Engineer: The target is the energy transducer TonB from Flavobacteriaceae, possibly a single domain: MSEKITAYVNKNFNKDLGSELGLSGINRINILFQINTKGDIVNIQARAPHPKLEEEAKAIIKSLPKMQPGTQRGKPVNVNYALPIIFQVQN
The starting minibinder is: MSEELKELFRRYYKQAKKLAKKYPGNIDVRNNAEGMLEWFEFFEENADRVDAEELEQFLQFTEQFFEYIADDDFDFRLLQ

Predicted starting complex, target first:
């Protein structure tokens, strides 16, 4: 599942945003979010070198297709994900 | 941040590395453990940007993840 989320973020991420914000080299965006017992994505947090990168990451996660809730012992549970996005800014 | 939080982060960091090794064939466990390690590095490098609410959410995330993995049956799938 996390492989599909990472691919989705990389596909939809605005690759020019880093250079437009004056960043260089390798940059990280750290994403946290929760999939609730209904499969909705909630409690999205993003940390990046610039607030606009954080906003972009959150918007992409919000646009994910609806997911199946995680299960434990056959019952749906909330599942938390931590996702690093690492990208190279081309200048 | 505080020395107490740094000790907690070190313990969670060590536990996350252990879990990544325990489940080498489970990509979701490994990716989440690696994601937590990246967040630990972020908090250490950017302590002046972190607010208390986001730190609390990360700690809760970490504790919930350890509880899920400690159980013997944990499964989820990307929704169709």
């Amino acid at each position: 599942m996390s492989e599909k989320i990472t691919a989705y973020v990389n596909k939809n991420f605005n690759k020019d945003l880093g250079s437009e914000l004056g960043l260089s080299g390798i940059n990280r965006i750290n994403i946290l979010f929760q999939i609730n017992t209904k499969g909705d994505i909630v409690n999205i947090q993003a940390r990046a070198p610039h607030p606009k990168l954080e906003e972009e990451a959150k918007a992409i996660i919000k646009s994910l297709p609806k997911m199946q809730p995680g299960t434990q012992r056959g019952k749906p549970v909330n599942v938390n994900y931590a996702l690093p996005i690492i990208f190279q800014v081309q200048n | 941040m505080s020395e107490e939080l740094k000790e907690l982060f070190r313990r969670y960091y060590k536990q996350a590395k252990k879990l990544a090794k325990k489940y080498p064939g489970n990509i979701d466990v490994r990716n989440n453990a690696e994601g937590m390690l990246e967040w630990f590095e972020f908090f250490e490098e950017n302590a002046d940007r972190v607010d208390a609410e986001e730190l609390e959410q990360f700690l809760q995330f970490t504790e919930q993840f350890f509880e899920y993995i400690a159980d013997d049956d944990f499964d989820f799938r990307l929704l169709q």

Analyst: All structures and binding outcomes here are predictions, with no measurements behind them.

Engineer: Does Trp39Phe + Tyr68Val, in the binder's second and third helices, make it less sticky?

Analyst: The starting design, our template, has no reliable pose to show old contacts. The variant is predicted to be about equally sticky. Phe39 rests on target Asn30, Leu32, Gln45 and Ala46, and Val68's backbone hydrogen-bonds to target Gln72, without evident benefit.

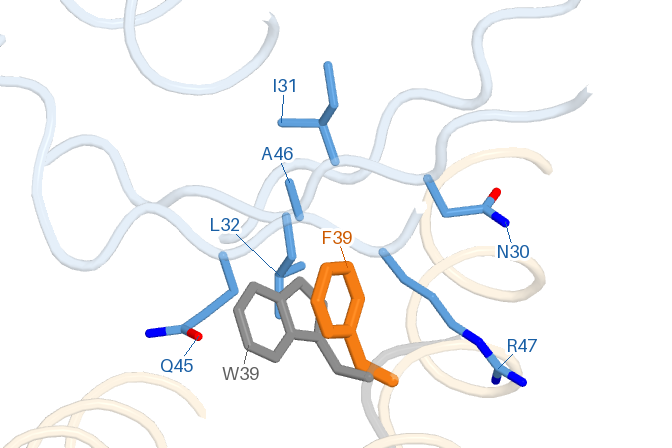
Trp39Phe near target Leu32 and Gln45, old binder superimposed, with old side chain gray, new orange and target residues blue. The close-ups each come from a single predicted structure, whose polar contacts are dashed; the discussion ignores those that don't recur across predictions.

Engineer: Is the binder worse after Phe76Val + Leu79Ile, in its tail?

Analyst: No, predicted binding is about the same. Val76 meets target Met1, Val79 and Tyr81, and Ile79 meets Met67, but these hydrophobic contacts bring no net gain.

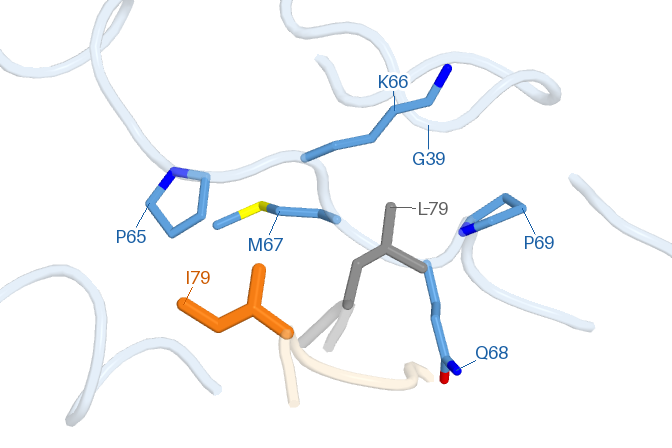
Leu79Ile near target Pro65, Lys66 and Met67.

Engineer: What would you expect from Gly35Glu + Phe42Asp, in the second helix?

Analyst: Probably little change in binding. With both acids added, the pose remains too uncertain to interpret.

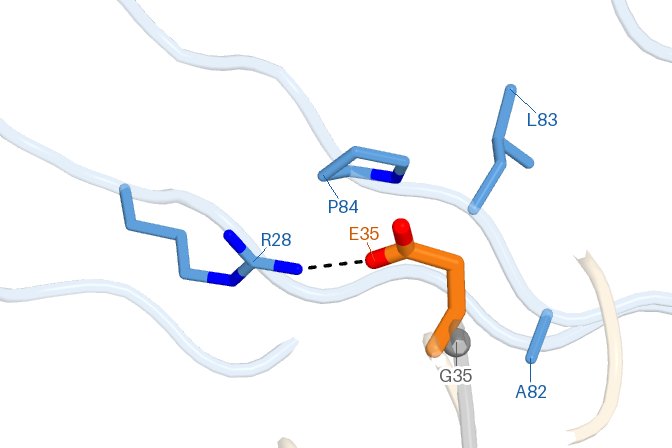
Gly35Glu near target Arg28, Ala82 and Pro84.

Engineer: Would Trp39Leu + Asp51Glu, in that helix and the following loop, be preferred over the template?

Analyst: No, the template is predicted to bind better. Neither has a dependable pose, so contacts cannot explain why.

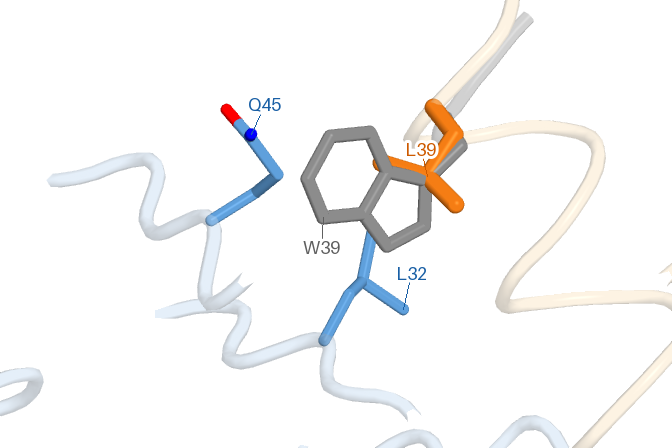
Trp39Leu near target Leu32 and Gln45, old binder superimposed.

Engineer: Does Leu78Gln + Leu79Val, in the tail, help or hurt?

Analyst: Neither, in the prediction. Gln78 lies against target Met1, while Val79 only grazes Lys66, Met67 and Gln68.

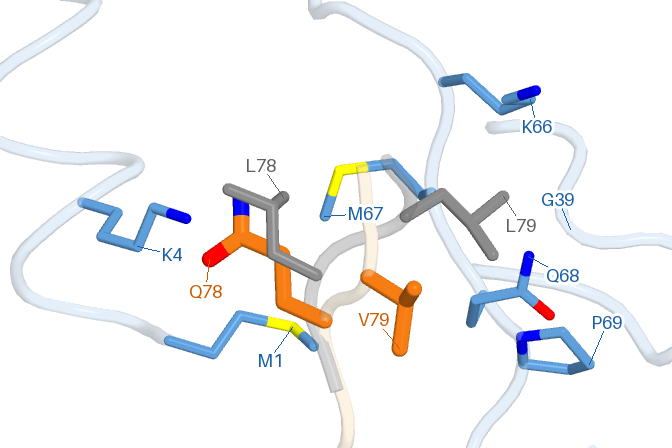
Leu78Gln + Leu79Val near target Met1 and Met67.

Engineer: Does Phe58Tyr + Arg77Tyr, in the third helix and tail, reduce stickiness?

Analyst: No, predicted stickiness is similar, and the binder still lacks a settled placement.

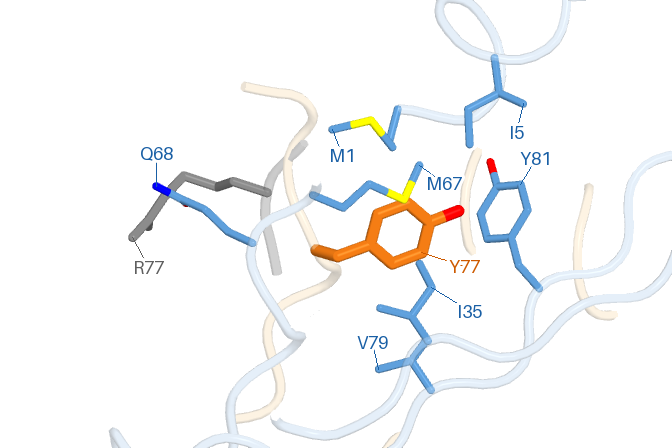
Arg77Tyr near target Met1, Gln68 and Tyr81.

Engineer: Is the binder worse after Glu38Ser + Leu79Ile, in the second helix and tail?

Analyst: No, it is predicted to bind far better and becomes the template. Ser38 hydrogen-bonds to target Arg28 and Asn30, and Ile79 nestles against Met1, Ile5 and Met67. A short polar residue may fit those strand residues better than glutamate. Ile79 brought no gain alongside Val76, which hints that Ser38 matters, though neither is tested alone.

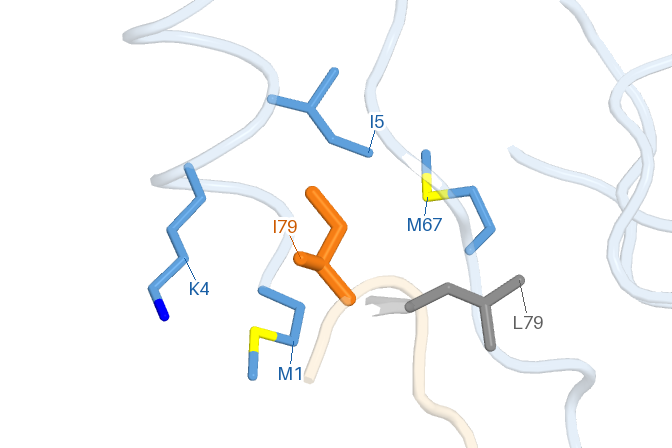
Leu79Ile near target Met1, Ile5 and Met67, old binder superimposed.

Engineer: What would you expect from Arg77Gly + Leu78Asp? Arg77 brushes target Gln68, Pro69 and Gly70, while Leu78 sits against Ile5, Ile35 and Tyr81.

Analyst: Probably stronger binding, so both carry forward. Asp78 forms a salt bridge with target Lys4 and hydrogen-bonds to the backbones of Met1 and Gln68. Glycine's flexibility may let the tail rearrange, apparently outweighing a lost salt bridge between binder Glu41 and target Arg28.

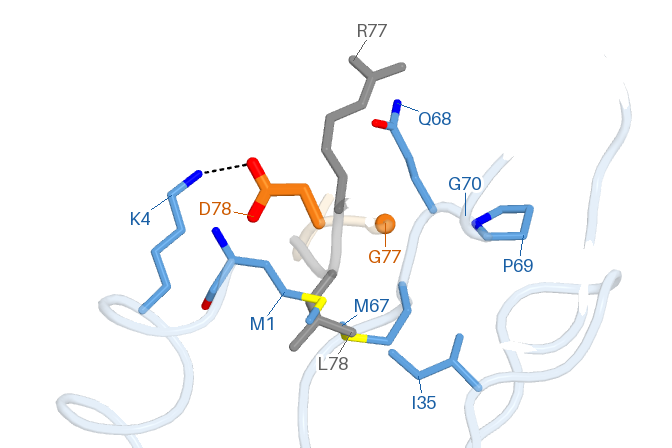
Arg77Gly + Leu78Asp near target Met1, Lys4 and Gln68.

Engineer: Would Met36Ile + Gln57Pro be preferred? Both sit in helices, Met36 grazing target Ala82 and Gln57 hydrogen-bonding to Gln45.

Analyst: No, the template is predicted to bind better. Ile36 still only skims target Ala82, while Pro57 loses the hydrogen bond and may distort the third helix.

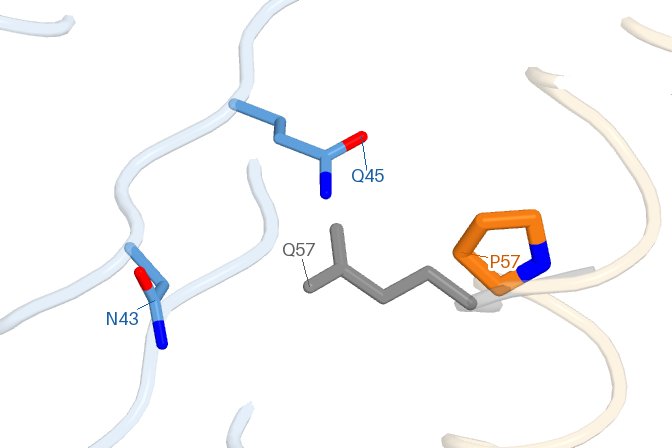
Gln57Pro near target Asn43 and Gln45.

Engineer: Does Asp28Pro + Asp75Lys help or hurt? Asp28, early in the second helix, touches target Met1 and hydrogen-bonds to Ser2. Asp75 pairs backbones with target Thr71.

Analyst: It helps predicted binding, giving a new template. Lys75 keeps that pairing. Binder Pro28 and Asn31 hydrogen-bond to target Met1's backbone, replacing bonds to Ser2, and binder Phe76 and Gly77 engage target Tyr81. Proline often suits a helix's first turn, but either mutation could be responsible.

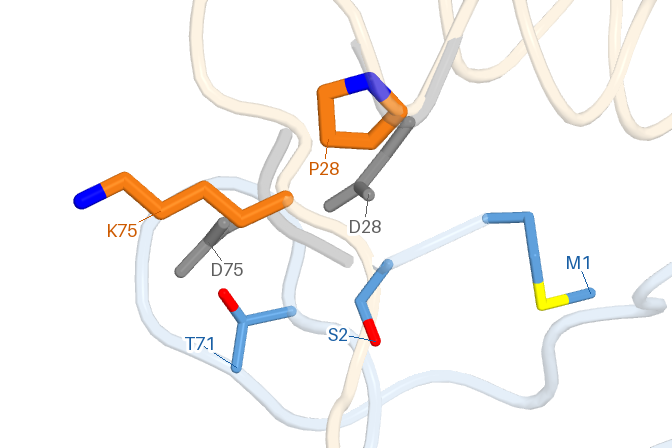
Asp28Pro + Asp75Lys near target Met1, Ser2 and Thr71.

Engineer: Does Gly77Gln + Ile79Asp make it less sticky? Gly77's backbone bonds to target Tyr81, and Ile79 rests on Lys4, Ile5 and Pro65.

Analyst: Yes, far less sticky in the prediction. Gln77 adds contacts, including target Ile35, and Asp79 forms a salt bridge with Lys4. However, position 79 loses target Ile5 and Pro65, and binder Pro28 and Asn31 lose their bonds to Met1. Charge on a hydrophobic patch, or crowding at 77, may be the cost.

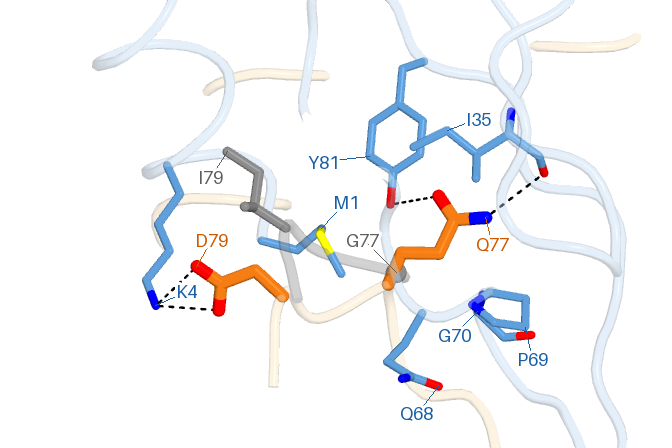
Gly77Gln + Ile79Asp near target Lys4, Ile35 and Tyr81.

Engineer: Is the binder worse after Asp78Lys + Ile79Trp? Asp78 bonds to target Ser2 and Gln68 and touches Lys4, while Ile79 covers Lys4, Ile5 and Pro65.

Analyst: Yes, predicted binding is worse. Lys78 keeps only target Gln68, perhaps repelled by Lys4. Trp79 reaches further, to target Tyr8, Leu64 and Met67, but its bulk may shift the tail, since binder Gln80 loses its backbone pairing with target Lys66.

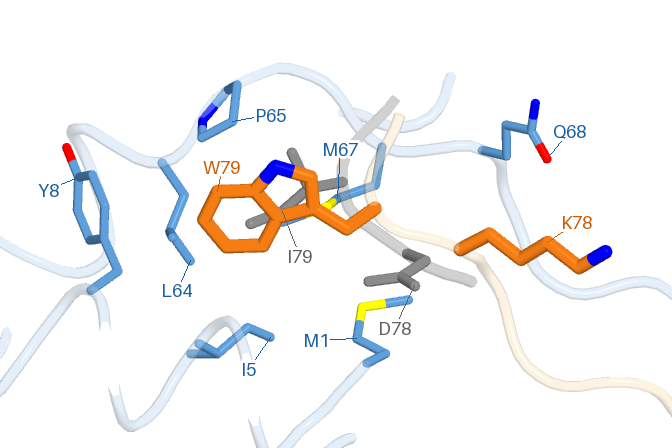
Asp78Lys + Ile79Trp near target Ile5, Tyr8 and Gln68.

Engineer: What would you expect from Met36Phe + Phe61Ala? Met36 grazes target Ala82, and Phe61, in the third helix, leans on Leu32 and Asn80.

Analyst: Probably stronger binding, and this becomes the template. Phe36 packs against target Leu32 and Ala82, while Ala61 keeps both partners. Binder Gln64 gains bonds to the backbones of target Asn78 and Asn80. Moving the ring between helices may seat the binder more snugly.

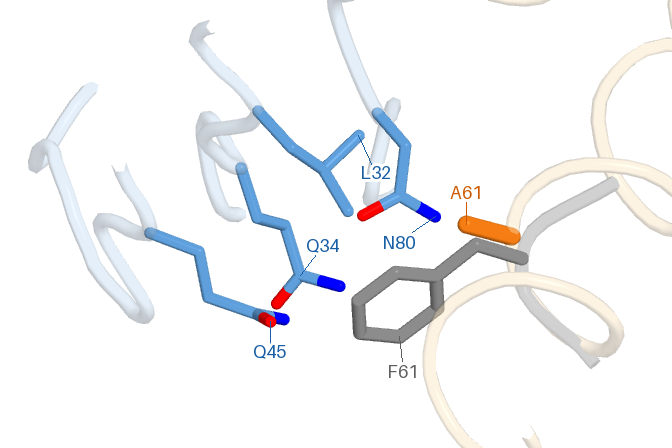
Phe61Ala near target Leu32 and Asn80.

Engineer: Would Asn26Ser + Phe76Met be preferred? Asn26, in a loop, makes no lasting contact, while Phe76 lies on target Val79 and Tyr81.

Analyst: No, the template is predicted to bind far better. Met76 retains only target Tyr81, and binder Gln64's backbone-directed bonds disappear. The ring may brace this region, though Ser26 could also disturb the binder's fold.

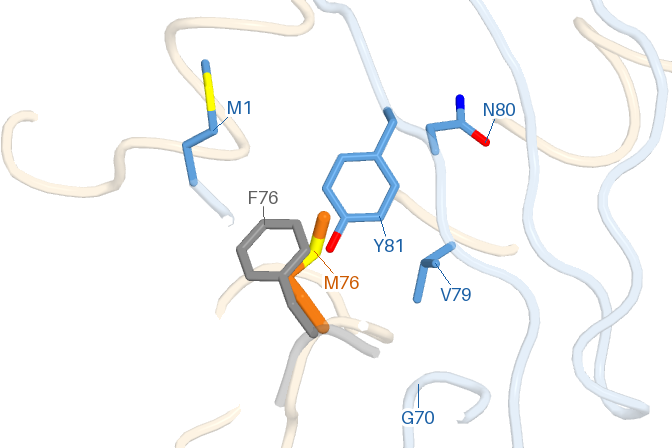
Phe76Met near target Val79 and Tyr81.

Engineer: Does Glu41Pro + Phe74Ile help or hurt? Glu41 has no steady partner, and Phe74, in the tail, touches target Val79.

Analyst: It hurts predicted binding badly, leaving no trustworthy pose. Proline inside the second helix is a plausible cause, but Ile74 may contribute.

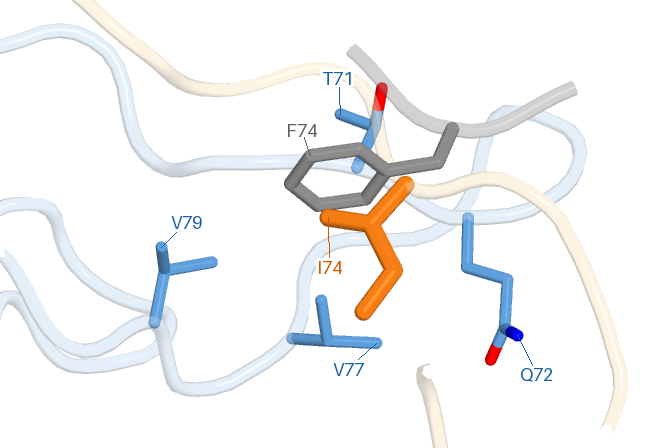
Phe74Ile near target Gln72, Val77 and Val79.

Engineer: Does Asn32Phe + Phe58Gly reduce stickiness? Asn32, in the second helix, hydrogen-bonds to the backbones of target Asn80 and Ala82, while Phe58 brushes Leu32.

Analyst: Yes, predicted stickiness falls sharply. Phe32 touches target Asn80, but its ring cannot replace those hydrogen bonds. Gly58 gains a backbone bond to target Gln34, yet probably loosens the third helix.

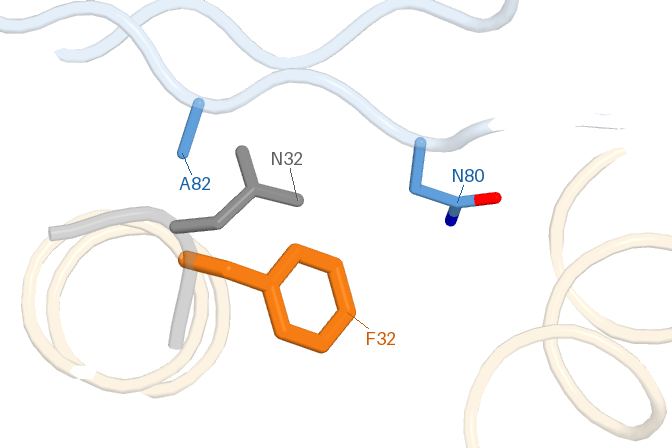
Asn32Phe near target Asn80 and Ala82, old binder superimposed.

Engineer: Is the binder worse after Glu45Asp + Phe74His? Glu45, in the second helix, has no lasting contact, and Phe74 rests on target Val79.

Analyst: No, predicted binding is about the same, so the template stays. Asp45 remains unengaged, and His74 only skims target Thr71 and Gln72, while binder Tyr68 gains bonds to both. Phe74's packing therefore looks replaceable.

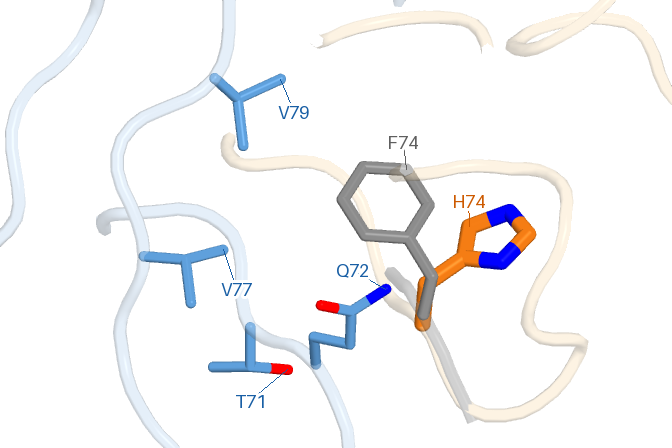
Phe74His near target Thr71, Gln72 and Val79.

Engineer: Which design comes out best overall?

Analyst: The one carrying Asp28Pro + Met36Phe + Glu38Ser + Phe61Ala + Asp75Lys + Arg77Gly + Leu78Asp + Leu79Ile. It has a confident pose and is predicted to bind far better than the start: MSEELKELFRRYYKQAKKLAKKYPGNIPVRNNAEGFLSWFEFFEENADRVDAEELEQFLQATEQFFEYIADDDFKFGDIQ

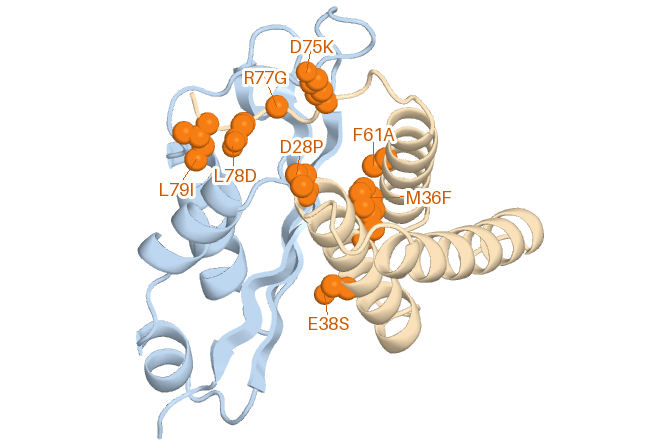
The final complex, target pale blue and binder pale orange, with changed side chains as orange spheres.

Engineer: What does this target want from a binder?

Analyst: The predictions favor helices covering its strands and a tail following its loop, though paired mutations leave individual credit uncertain. In the helices, they favor aromatic Phe36 and Trp39 around target Leu32, with small Ala61 nearby. Ser38 hydrogen-bonds to target Arg28 and Asn30, Asn32 and Gln64 bond to the target backbone around Asn80, and Glu54 pairs with target Arg47.

In the tail, they favor Phe76 on target Val79 and Tyr81, flexible Gly77, acidic Asp78 near target Lys4, and a medium hydrophobic residue at 79 against target Ile5 and Met67. Binder residues 73, 75, 78 and 80 pair backbones with the target loop.

They argue against proline or glycine within helices, losing Asn32's amide, positive charge at 78, and an acid or a bulky ring at 79. Extra contacts alone do not ensure better predicted binding.